A nanobody against a phage-related protein from Pseudomonadota

Let's begin with the surface our nanobody covers. The target, a phage-related protein from Pseudomonadota, presents a largely hydrophobic strand flanked by helices, with a cluster of arginines to one side.

Here is the target: MYNPASLPQKSVVFVGSALADLRDFPPPARREAGHQIDQVQRGHEPDDWKPMRTVGPGVREIRIRDAGGAFRIVYVATFPDAVYVLHCFRKQSARTSRPDVELATRRYRALLMEWKR

And here is the starting binder: QVQLQESGGGLVQPGSSLRLSCAASGFTFNRLPMHWVRQAPGKGPEWVSSISGRIPIPNYATSVKGRFSISRDNPSKTLYLQMNSLRPEDSAVYYCARINSVLAILEDDPEQYRGQGTQVTVSS

This is the structural model for those sequences.
Amino acid sequence: MYNPASLPQKSVVFVGSALADLRDFPPPARREAGHQIDQVQRGHEPDDWKPMRTVGPGVREIRIRDAGGAFRIVYVATFPDAVYVLHCFRKQSARTSRPDVELATRRYRALLMEWKR
Amino acid sequence: QVQLQESGGGLVQPGSSLRLSCAASGFTFNRLPMHWVRQAPGKGPEWVSSISGRIPIPNYATSVKGRFSISRDNPSKTLYLQMNSLRPEDSAVYYCARINSVLAILEDDPEQYRGQGTQVTVSS
């Protein structure tokens, strides 16, 4: 028994429903999201991302375009133990909706509280 | 050397509960996410649940959410899966797994390090 591929540098942790939401992406978008998150686990940046400073320091949004729409992965990788995926969603308008920003913010703040314990 | 040993399976009626255990050794258990994966005859592996290490955050497949509960006991290096309201479609060999790659989680990739498995059979 052995792992034929090298292990990523960091673990990944999906907060709240983020994993279930990501698994609901159309398969091509889910595969692309997986590759981008794997890059972050290995210490690299995603191919297409923007900072989300309104959510918190170090929080970023991976941007994925697919035939089924535009998809977003909100994550933070500044913690030493893992890449934390805060929220995964399909973008329904030209700008990220307020509920999506608020959800990511709540999850980020809860994560900070757990880290301080 | 890494070892994972599942136990607690059995033959039960629909609606029953079972608690699976996984004894781990040979690695730093408390820092790694741990997973349950199941495989029914003639089907590919299906990811069931995970729990992270430092901040223990559980996640569940839609098919089991609300019925199954994952937990871990880091001092004893033991992973658990409490399975309630069992259904015939839950019948499978259940494996605990050490998976770090997101690709393995998202694609139900068989390239995970796992034990021998424990059989769960739910039949009328």
């Amino acid at each position: 028994m052995y792992n034929p591929a090298s292990l990523p540098q960091k673990s990944v942790v999906f907060v709240g429903s983020a994993l279930a939401d990501l698994r609901d992406f159309p398969p091509p978008a889910r595969r692309e999201a997986g590759h981008q998150i794997d890059q972050v686990q290995r210490g690299h940046e995603p191919d297409d991302w923007k900072p989300m400073r309104t959510v918190g320091p170090g929080v970023r949004e991976i941007r994925i375009r697919d035939a089924g729409g535009a998809f977003r992965i909100v994550y933070v990788a500044t913690f030493p133990d893992a890449v934390y995926v805060l929220h995964c969603f399909r973008k329904q308008s030209a700008r990220t909706s307020r509920p999506d920003v608020e959800l990511a913010t709540r999850r980020y703040r809860a994560l900070l509280m757990e880290w301080k314990r | 050397q890494v070892q994972l040993q599942e136990s607690g399976g059995g033959l039960v009626q629909p609606g029953s509960s079972l608690r699976l255990s996984c004894a781990a050794s040979g690695f730093t258990f408390n820092r790694l996410p741990m997973h349950w994966v199941r495989q029914a005859p003639g089907k590919g592996p299906e990811w069931v649940s995970s729990i992270s290490g430092r901040i223990p955050i559980p996640n569940y497949a839609t098919s089991v959410k609300g019925r199954f509960s994952i937990s871990r006991d880091n001092p004893s290096k033991t992973l658990y899966l409490q399975m309630n309201s069992l259904r015939p479609e839950d019948s499978a060999v259940y494996y605990c797994a050490r998976i770090n790659s997101v690709l393995a989680i998202l694609e139900d990739d068989p390239e995970q390090y796992r034990g021998q498995g424990t059989q769960v059979t739910v039949s009328s």

Numbering is sequential along each chain, with no antibody scheme. The binder's CDR2 lies over the target's Val13 and Val15 and reaches Trp115, while CDR3 meets the helices between the target's Leu19 and Gln41. Every structure and binding change here is computed, and none is measured. We compare each trial with the best design so far, which I'll call the reference.

Trial 1 puts threonine in place of Ile105 and leucine in place of Glu107, both in the binder's CDR3. Ile105 rests against the target's Leu19 and bonds to Arg23 through its backbone, while Glu107 only grazes Arg31. The replacements reduce predicted affinity. No reliable bound structure emerges, so lost hydrophobic contact with Leu19 is only a guess.

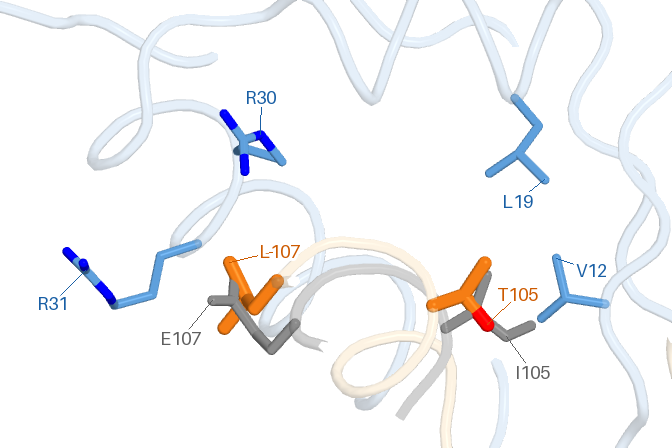
Thr105 and Leu107 near target Leu19, Arg30 and Arg31, with old side chains gray, new ones orange and target residues blue. The close-ups each come from a single predicted structure, whose polar contacts are dashed; the discussion ignores those that don't recur across predictions.

Trial 2 has leucine in place of Ile55, which touches the target's Glu114 and Trp115, and phenylalanine in place of Leu106, which touches its Leu22 and Arg30. As a result, predicted affinity drops. The new contacts are uncertain. Either site may be sensitive to side-chain shape, but we can't separate the two.

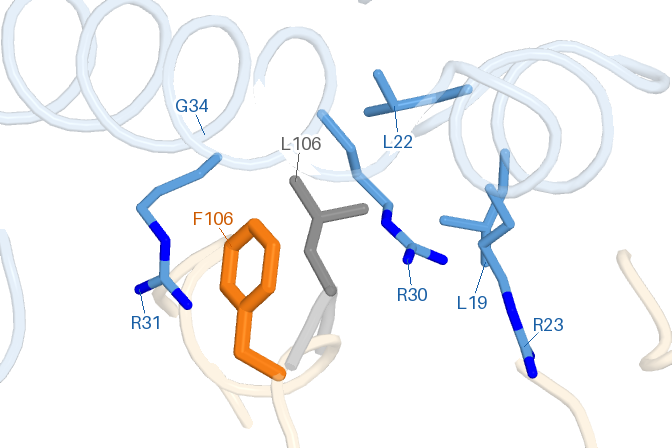
Phenylalanine in place of Leu106, beside target Leu22, Arg23 and Arg30.

Trial 3 moves to CDR1, with alanine in place of Pro33, which sits against the target's Ser11. Introducing alanine is expected to lower binding. The complex can't be placed with confidence, though proline's ring plausibly supplies both contact and backbone rigidity.

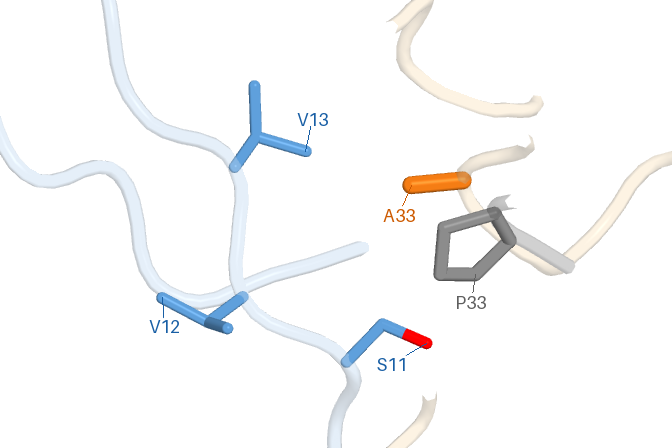
Alanine in place of Pro33, beside target Ser11, Val12 and Val13.

Trial 4 puts tyrosine in place of Asn100 and asparagine in place of Asp108. Asn100 hydrogen-bonds to the target's Ser11 and, through its backbone, to Gln41; Asp108 forms a salt bridge with Arg23. Modelled binding afterward is about the same, so the reference stands. Tyrosine keeps the backbone bond and trades Ser11 for the target's Pro8, while asparagine hardly reaches Arg23. Both lost polar interactions seem dispensable here.

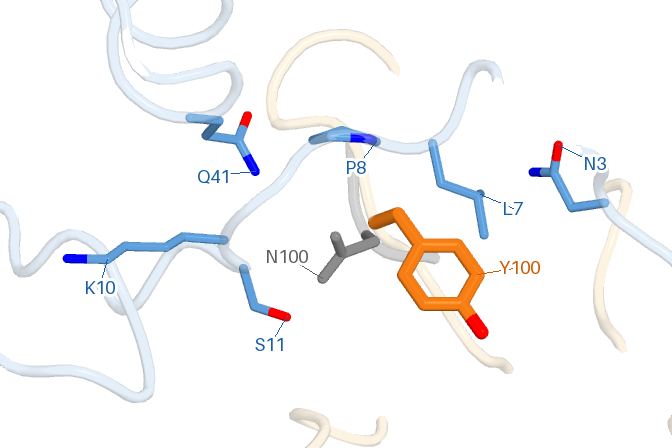
Tyrosine in place of Asn100, near target Pro8, Ser11 and Gln41.

Trial 5 has methionine in place of Val102 and glutamate in place of Leu106. The valine nestles among the target's Val12, Phe14, Gly34, Ile37, Asp38 and Gln41, and the leucine meets Leu22 and Arg30. In silico, affinity declines relative to the reference. Without a dependable structure, I can only suggest that methionine is too long, or that a charge sits poorly beside Leu22.

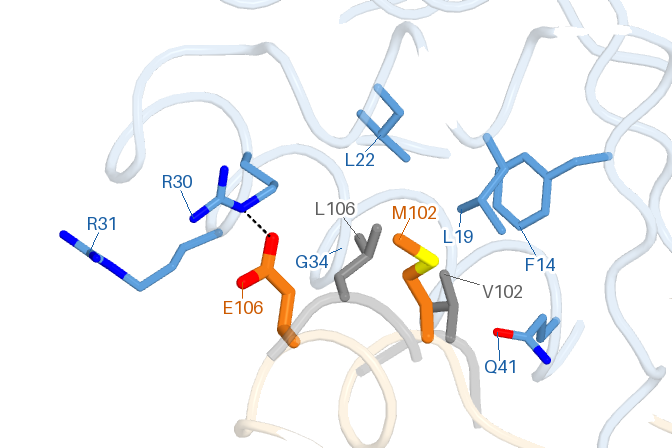
Met102 and Glu106 among target Phe14, Leu22, Arg30 and Gly34.

Trial 6 tests glutamine in place of Leu106 alone, at that contact with the target's Leu22 and Arg30. The replacement reduces predicted affinity, and the binding arrangement is unresolved. Glutamine is roughly leucine's size but polar, so this position probably needs a hydrophobic side chain.

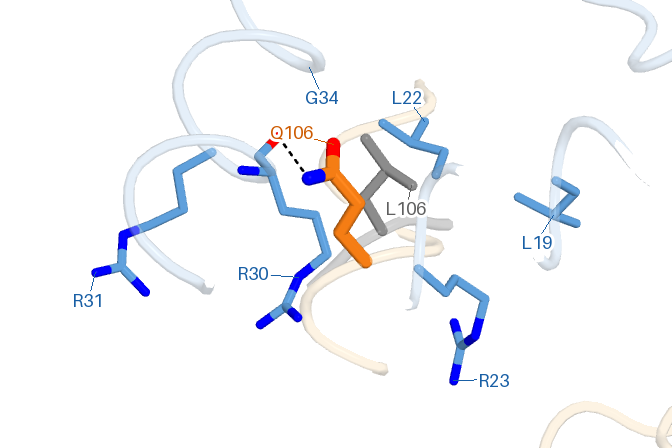
Glutamine in place of Leu106, near target Leu19, Leu22 and Arg30.

Trial 7 isolates tyrosine in place of Asn100, the partner of the target's Ser11 and Gln41. Predicted affinity is essentially neither gained nor lost, and we keep the starting design. The Ser11 bond goes, but the Gln41 bond survives. That one uses the binder's backbone, which may explain the tolerance.

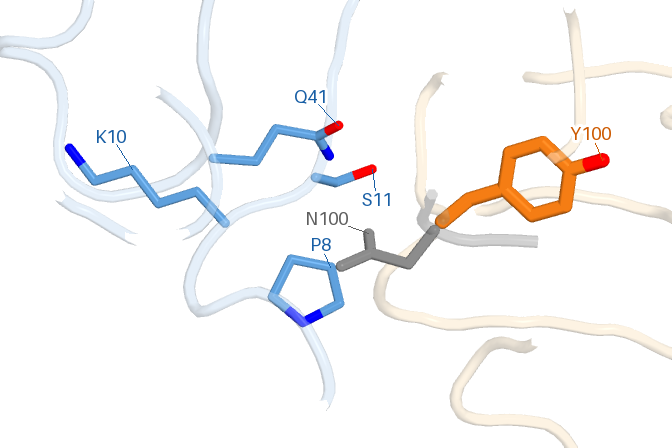
Tyrosine in place of Asn100, near target Lys10, Ser11 and Gln41.

Trial 8 puts phenylalanine in place of Leu103, which lies on the target's Gly34, His35 and Asp38, and isoleucine in place of Leu106, next to Leu22 and Arg30. Introducing the pair is predicted to raise binding, and this becomes the reference. Both positions keep their partners. The target's Arg30 gains a hydrogen bond with the Ile106 backbone, plus packing and a salt bridge with the binder's Glu107, while Val102 lets go of Gln41. Perhaps the ring suits the flat helix surface at glycine, or isoleucine settles the loop; neither can take the credit alone.

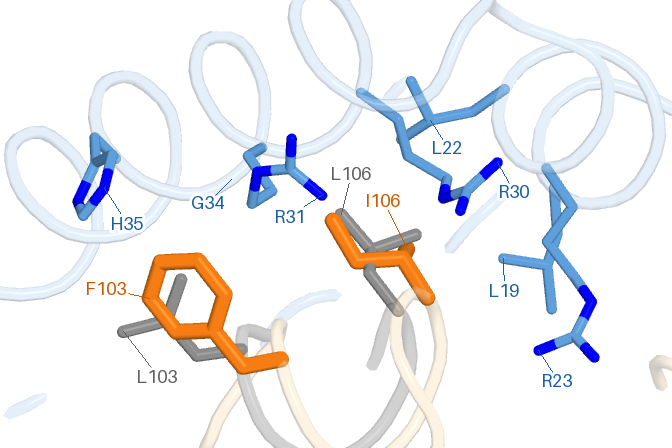
Phe103 and Ile106 beside target Leu22, Arg30, Gly34 and His35.

Trial 9 has arginine in place of Glu107 and threonine in place of Asp108, the acids paired with the target's Arg30 and Arg23. Computed binding afterward is about the same, and the reference stays. Arg107 finds no lasting partner, Thr108 only brushes Arg23, and Ile106 loses its backbone bond. These salt bridges may add little because water competes for the charges.

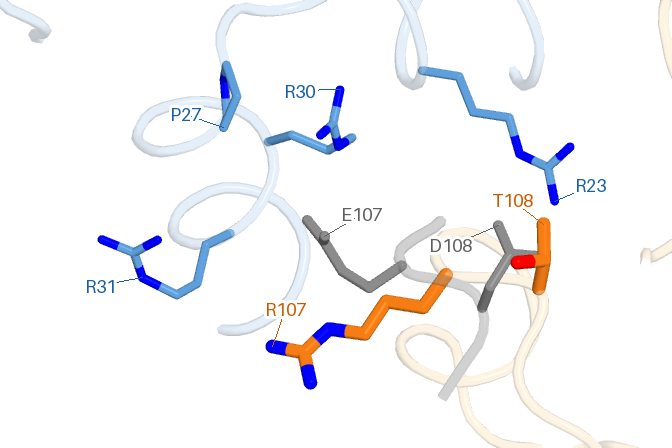
Arg107 and Thr108 near target Arg23, Pro27, Arg30 and Arg31.

Trial 10 puts asparagine in place of Ile105 and alanine in place of Ile106. Together the isoleucines cover the target's Leu19, Leu22 and Arg30. In silico, affinity falls far below the reference. The new contacts can't be trusted, but one polar and one shortened side chain would plausibly strip away much of this hydrophobic patch.

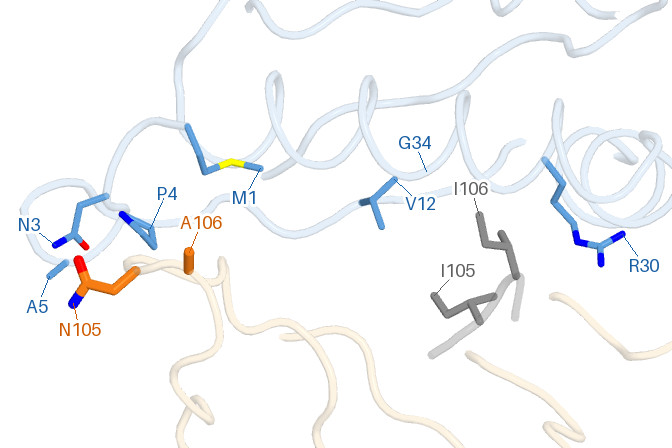
Asn105 and Ala106, laid onto the earlier design's pose, with target Val12, Arg30 and Gly34.

Trial 11 places tyrosine at two positions, in place of Val102, enclosed by target residues including Phe14 and Ile37, and of Asp108, paired with Arg23. The replacements sharply reduce predicted affinity, leaving no convincing complex. Since position 108 has tolerated other changes, I suspect crowding at 102, though this trial doesn't isolate it.

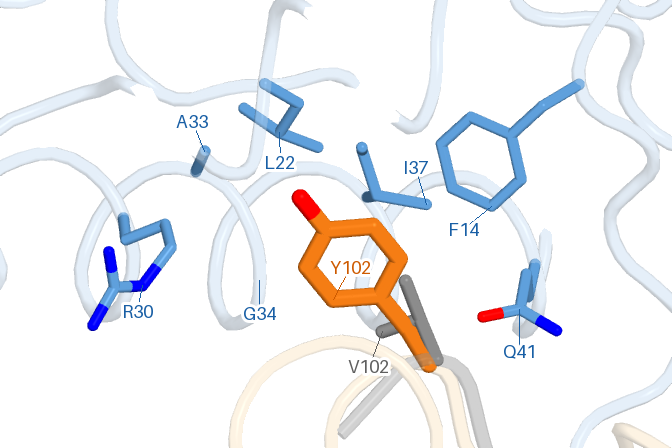
Tyrosine in place of Val102, among target Phe14, Gly34, Ile37 and Gln41.

Trial 12 has isoleucine in place of Ser52, against the target's Val13, and tryptophan in place of Glu107, against Arg30. As a result, a great deal of predicted affinity is lost. We have no firm structure to inspect. Both residues grow, and either might lack room.

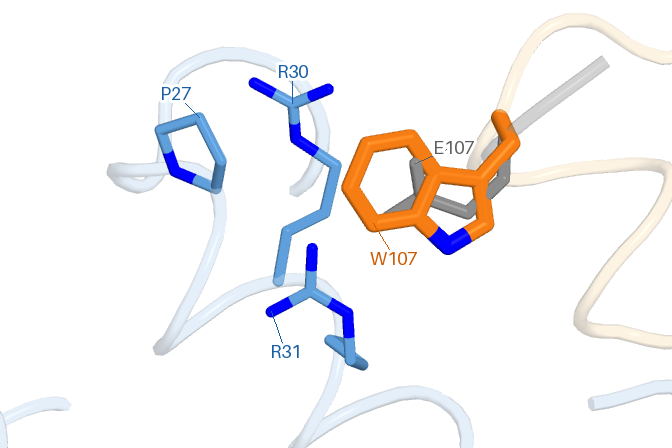
Tryptophan in place of Glu107, near target Pro27, Arg30 and Arg31.

Trial 13 puts tryptophan in place of Arg54, which leans on the target's Asp81 and Trp115, and leucine in place of Ser101, which has no consistent partner. Introducing these is expected to lower binding greatly. The geometry is uncertain: a flexible positive side chain may suit Asp81 better, or leucine may disturb CDR3.

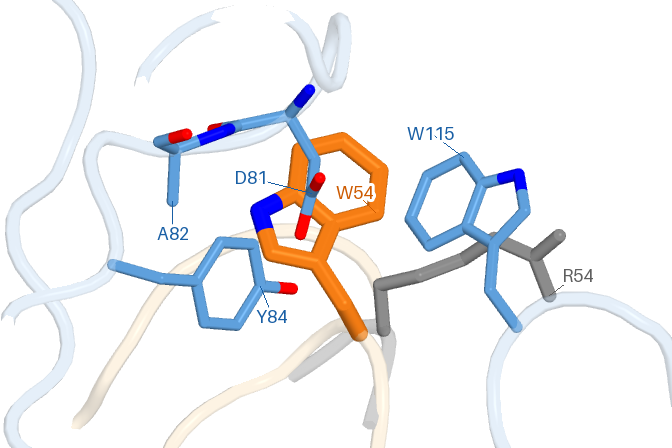
Tryptophan in place of Arg54, laid onto the earlier design's pose, near target Asp81, Tyr84 and Trp115.

Trial 14 tries glutamate in place of Asp109, a CDR3 residue with no lasting hold on the target. Predicted binding afterward is much stronger, and we carry this forward as the reference. Glu109 forms a salt bridge with the target's Arg31, presumably because one extra methylene brings the charge within reach. Meanwhile, the binder's Asn100 loses its bond to Ser11, and Phe103 its contact with Asp38.

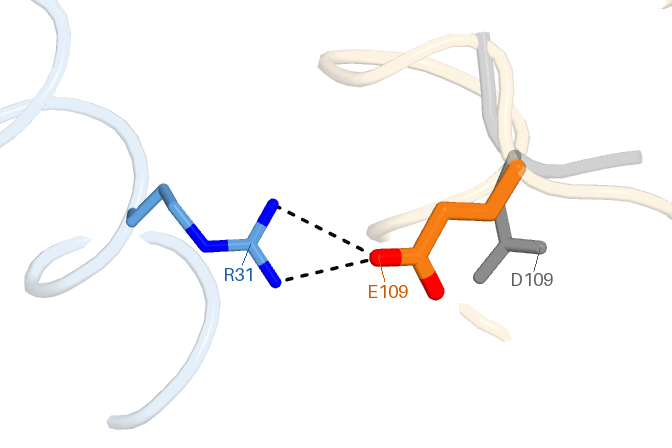
Glutamate in place of Asp109, beside target Arg31.

Trial 15 tries aspartate in place of Gln112, another CDR3 residue without a regular target partner. In silico, affinity declines relative to the reference. Aspartate doesn't engage the target either, so the contacts offer no explanation.

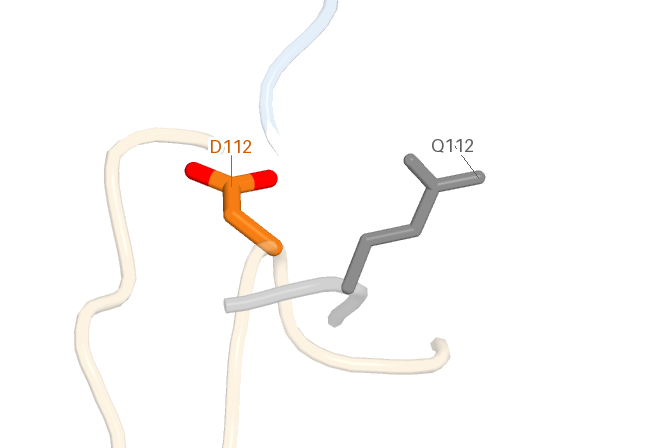
Aspartate in place of Gln112, with no target residue close enough to draw.

Trial 16 puts leucine in place of Glu107, which now lies along the target's Arg30 and Arg31 and pairs with Arg30's charge. The replacement is about neutral for predicted affinity, so glutamate stays. Leucine still touches both arginines, and the binder's Phe103 regains Asp38. Packing apparently serves as well as charge here, which also points toward Thr105 as the likelier problem in trial 1.

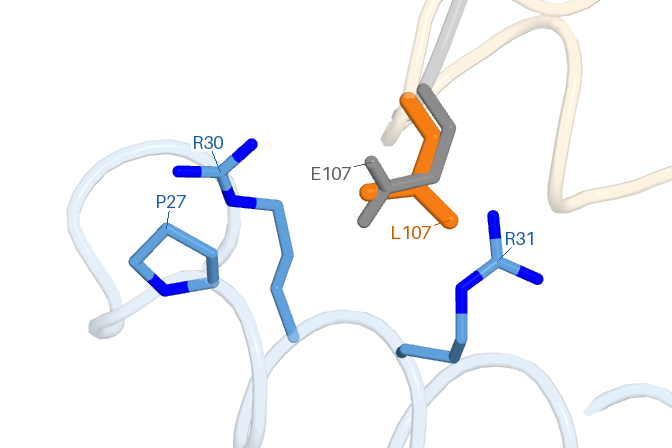
Leucine in place of Glu107, near target Pro27, Arg30 and Arg31.

Trial 17 has lysine in place of Ile55, now against the target's Leu111, Glu114 and Trp115, and asparagine in place of Ser101, which just skims Gln9. As a result, predicted affinity drops steeply, with no clear binding arrangement. Putting a charge against leucine and tryptophan is a plausible cost, although Asn101 may contribute.

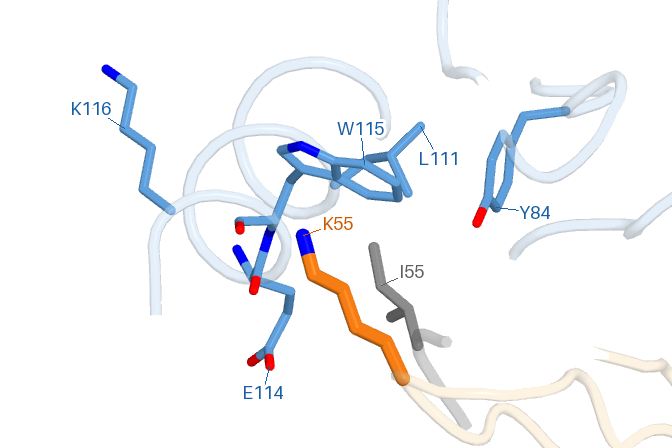
Lysine in place of Ile55, laid onto the earlier design's pose, near target Leu111, Glu114 and Trp115.

Trial 18 puts threonine in place of Pro58 in CDR2 and proline in place of Glu111 in CDR3. Neither old residue holds a steady target contact. Introducing the pair is predicted to raise binding, making this the reference. The new residues make no steady contact either, but the neighboring Ile57 now reaches the target's Tyr84. The effect may be indirect, through loop shape, and could come from either replacement.

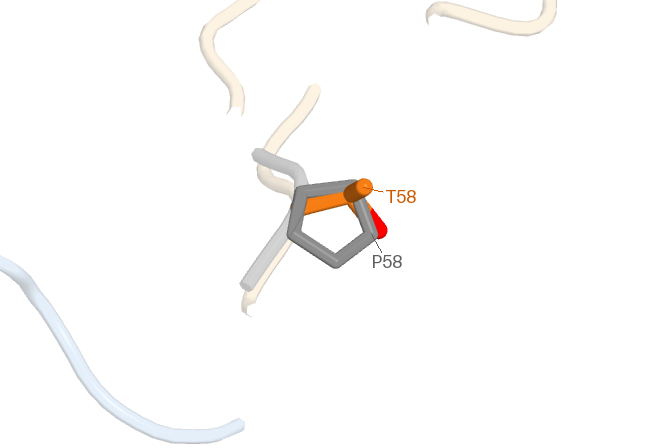
Threonine in place of Pro58, with no target residue close enough to draw.

That is the best design of the series, predicted to bind far better than the start. It carries Thr58, Phe103, Ile106, Glu109 and Pro111.

Here is its sequence: QVQLQESGGGLVQPGSSLRLSCAASGFTFNRLPMHWVRQAPGKGPEWVSSISGRIPITNYATSVKGRFSISRDNPSKTLYLQMNSLRPEDSAVYYCARINSVFAIIEDEPPQYRGQGTQVTVSS

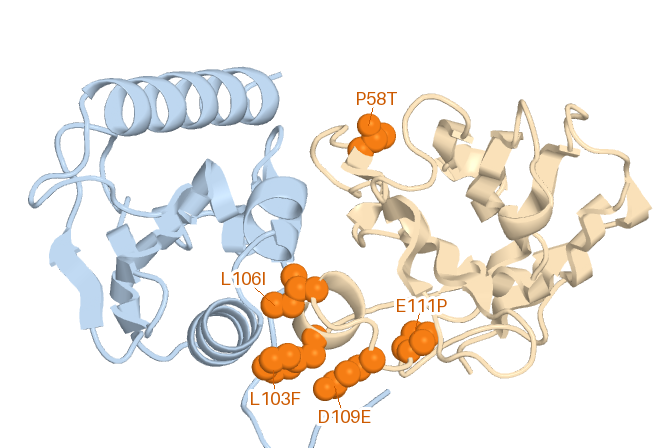
The whole final complex, with the target pale blue, the binder pale orange and side chains that differ from the start as orange spheres.

So what does this target want from a binder? The predictions favor a closely fitted hydrophobic core in CDR3: compact Val102 against the target's Phe14 and Ile37, Phe103 over Gly34 and His35, and aliphatic side chains at 105 and 106 against Leu19 and Leu22. In CDR2, they favor keeping small Ser52 by the target's Val13, Arg54 by Asp81, and isoleucines at 55 and 57 across Val15, Tyr84 and Trp115. The binder's Pro33 is worth keeping too. Its Trp47 and Asn59 also make contact, but go untested.

Charge matters selectively. Glutamate is strongly favored over aspartate at binder position 109, although its bridge to Arg31 isn't among the final design's contacts, whereas positions 100, 107 and 108 can give up their side-chain bonds at little predicted cost. Positions away from the interface can shift the outcome either way. Above all, the predictions argue against polar or charged side chains at the hydrophobic contacts, and against extra bulk at 52, 102 and 106, bearing in mind that most of that evidence comes from paired replacements.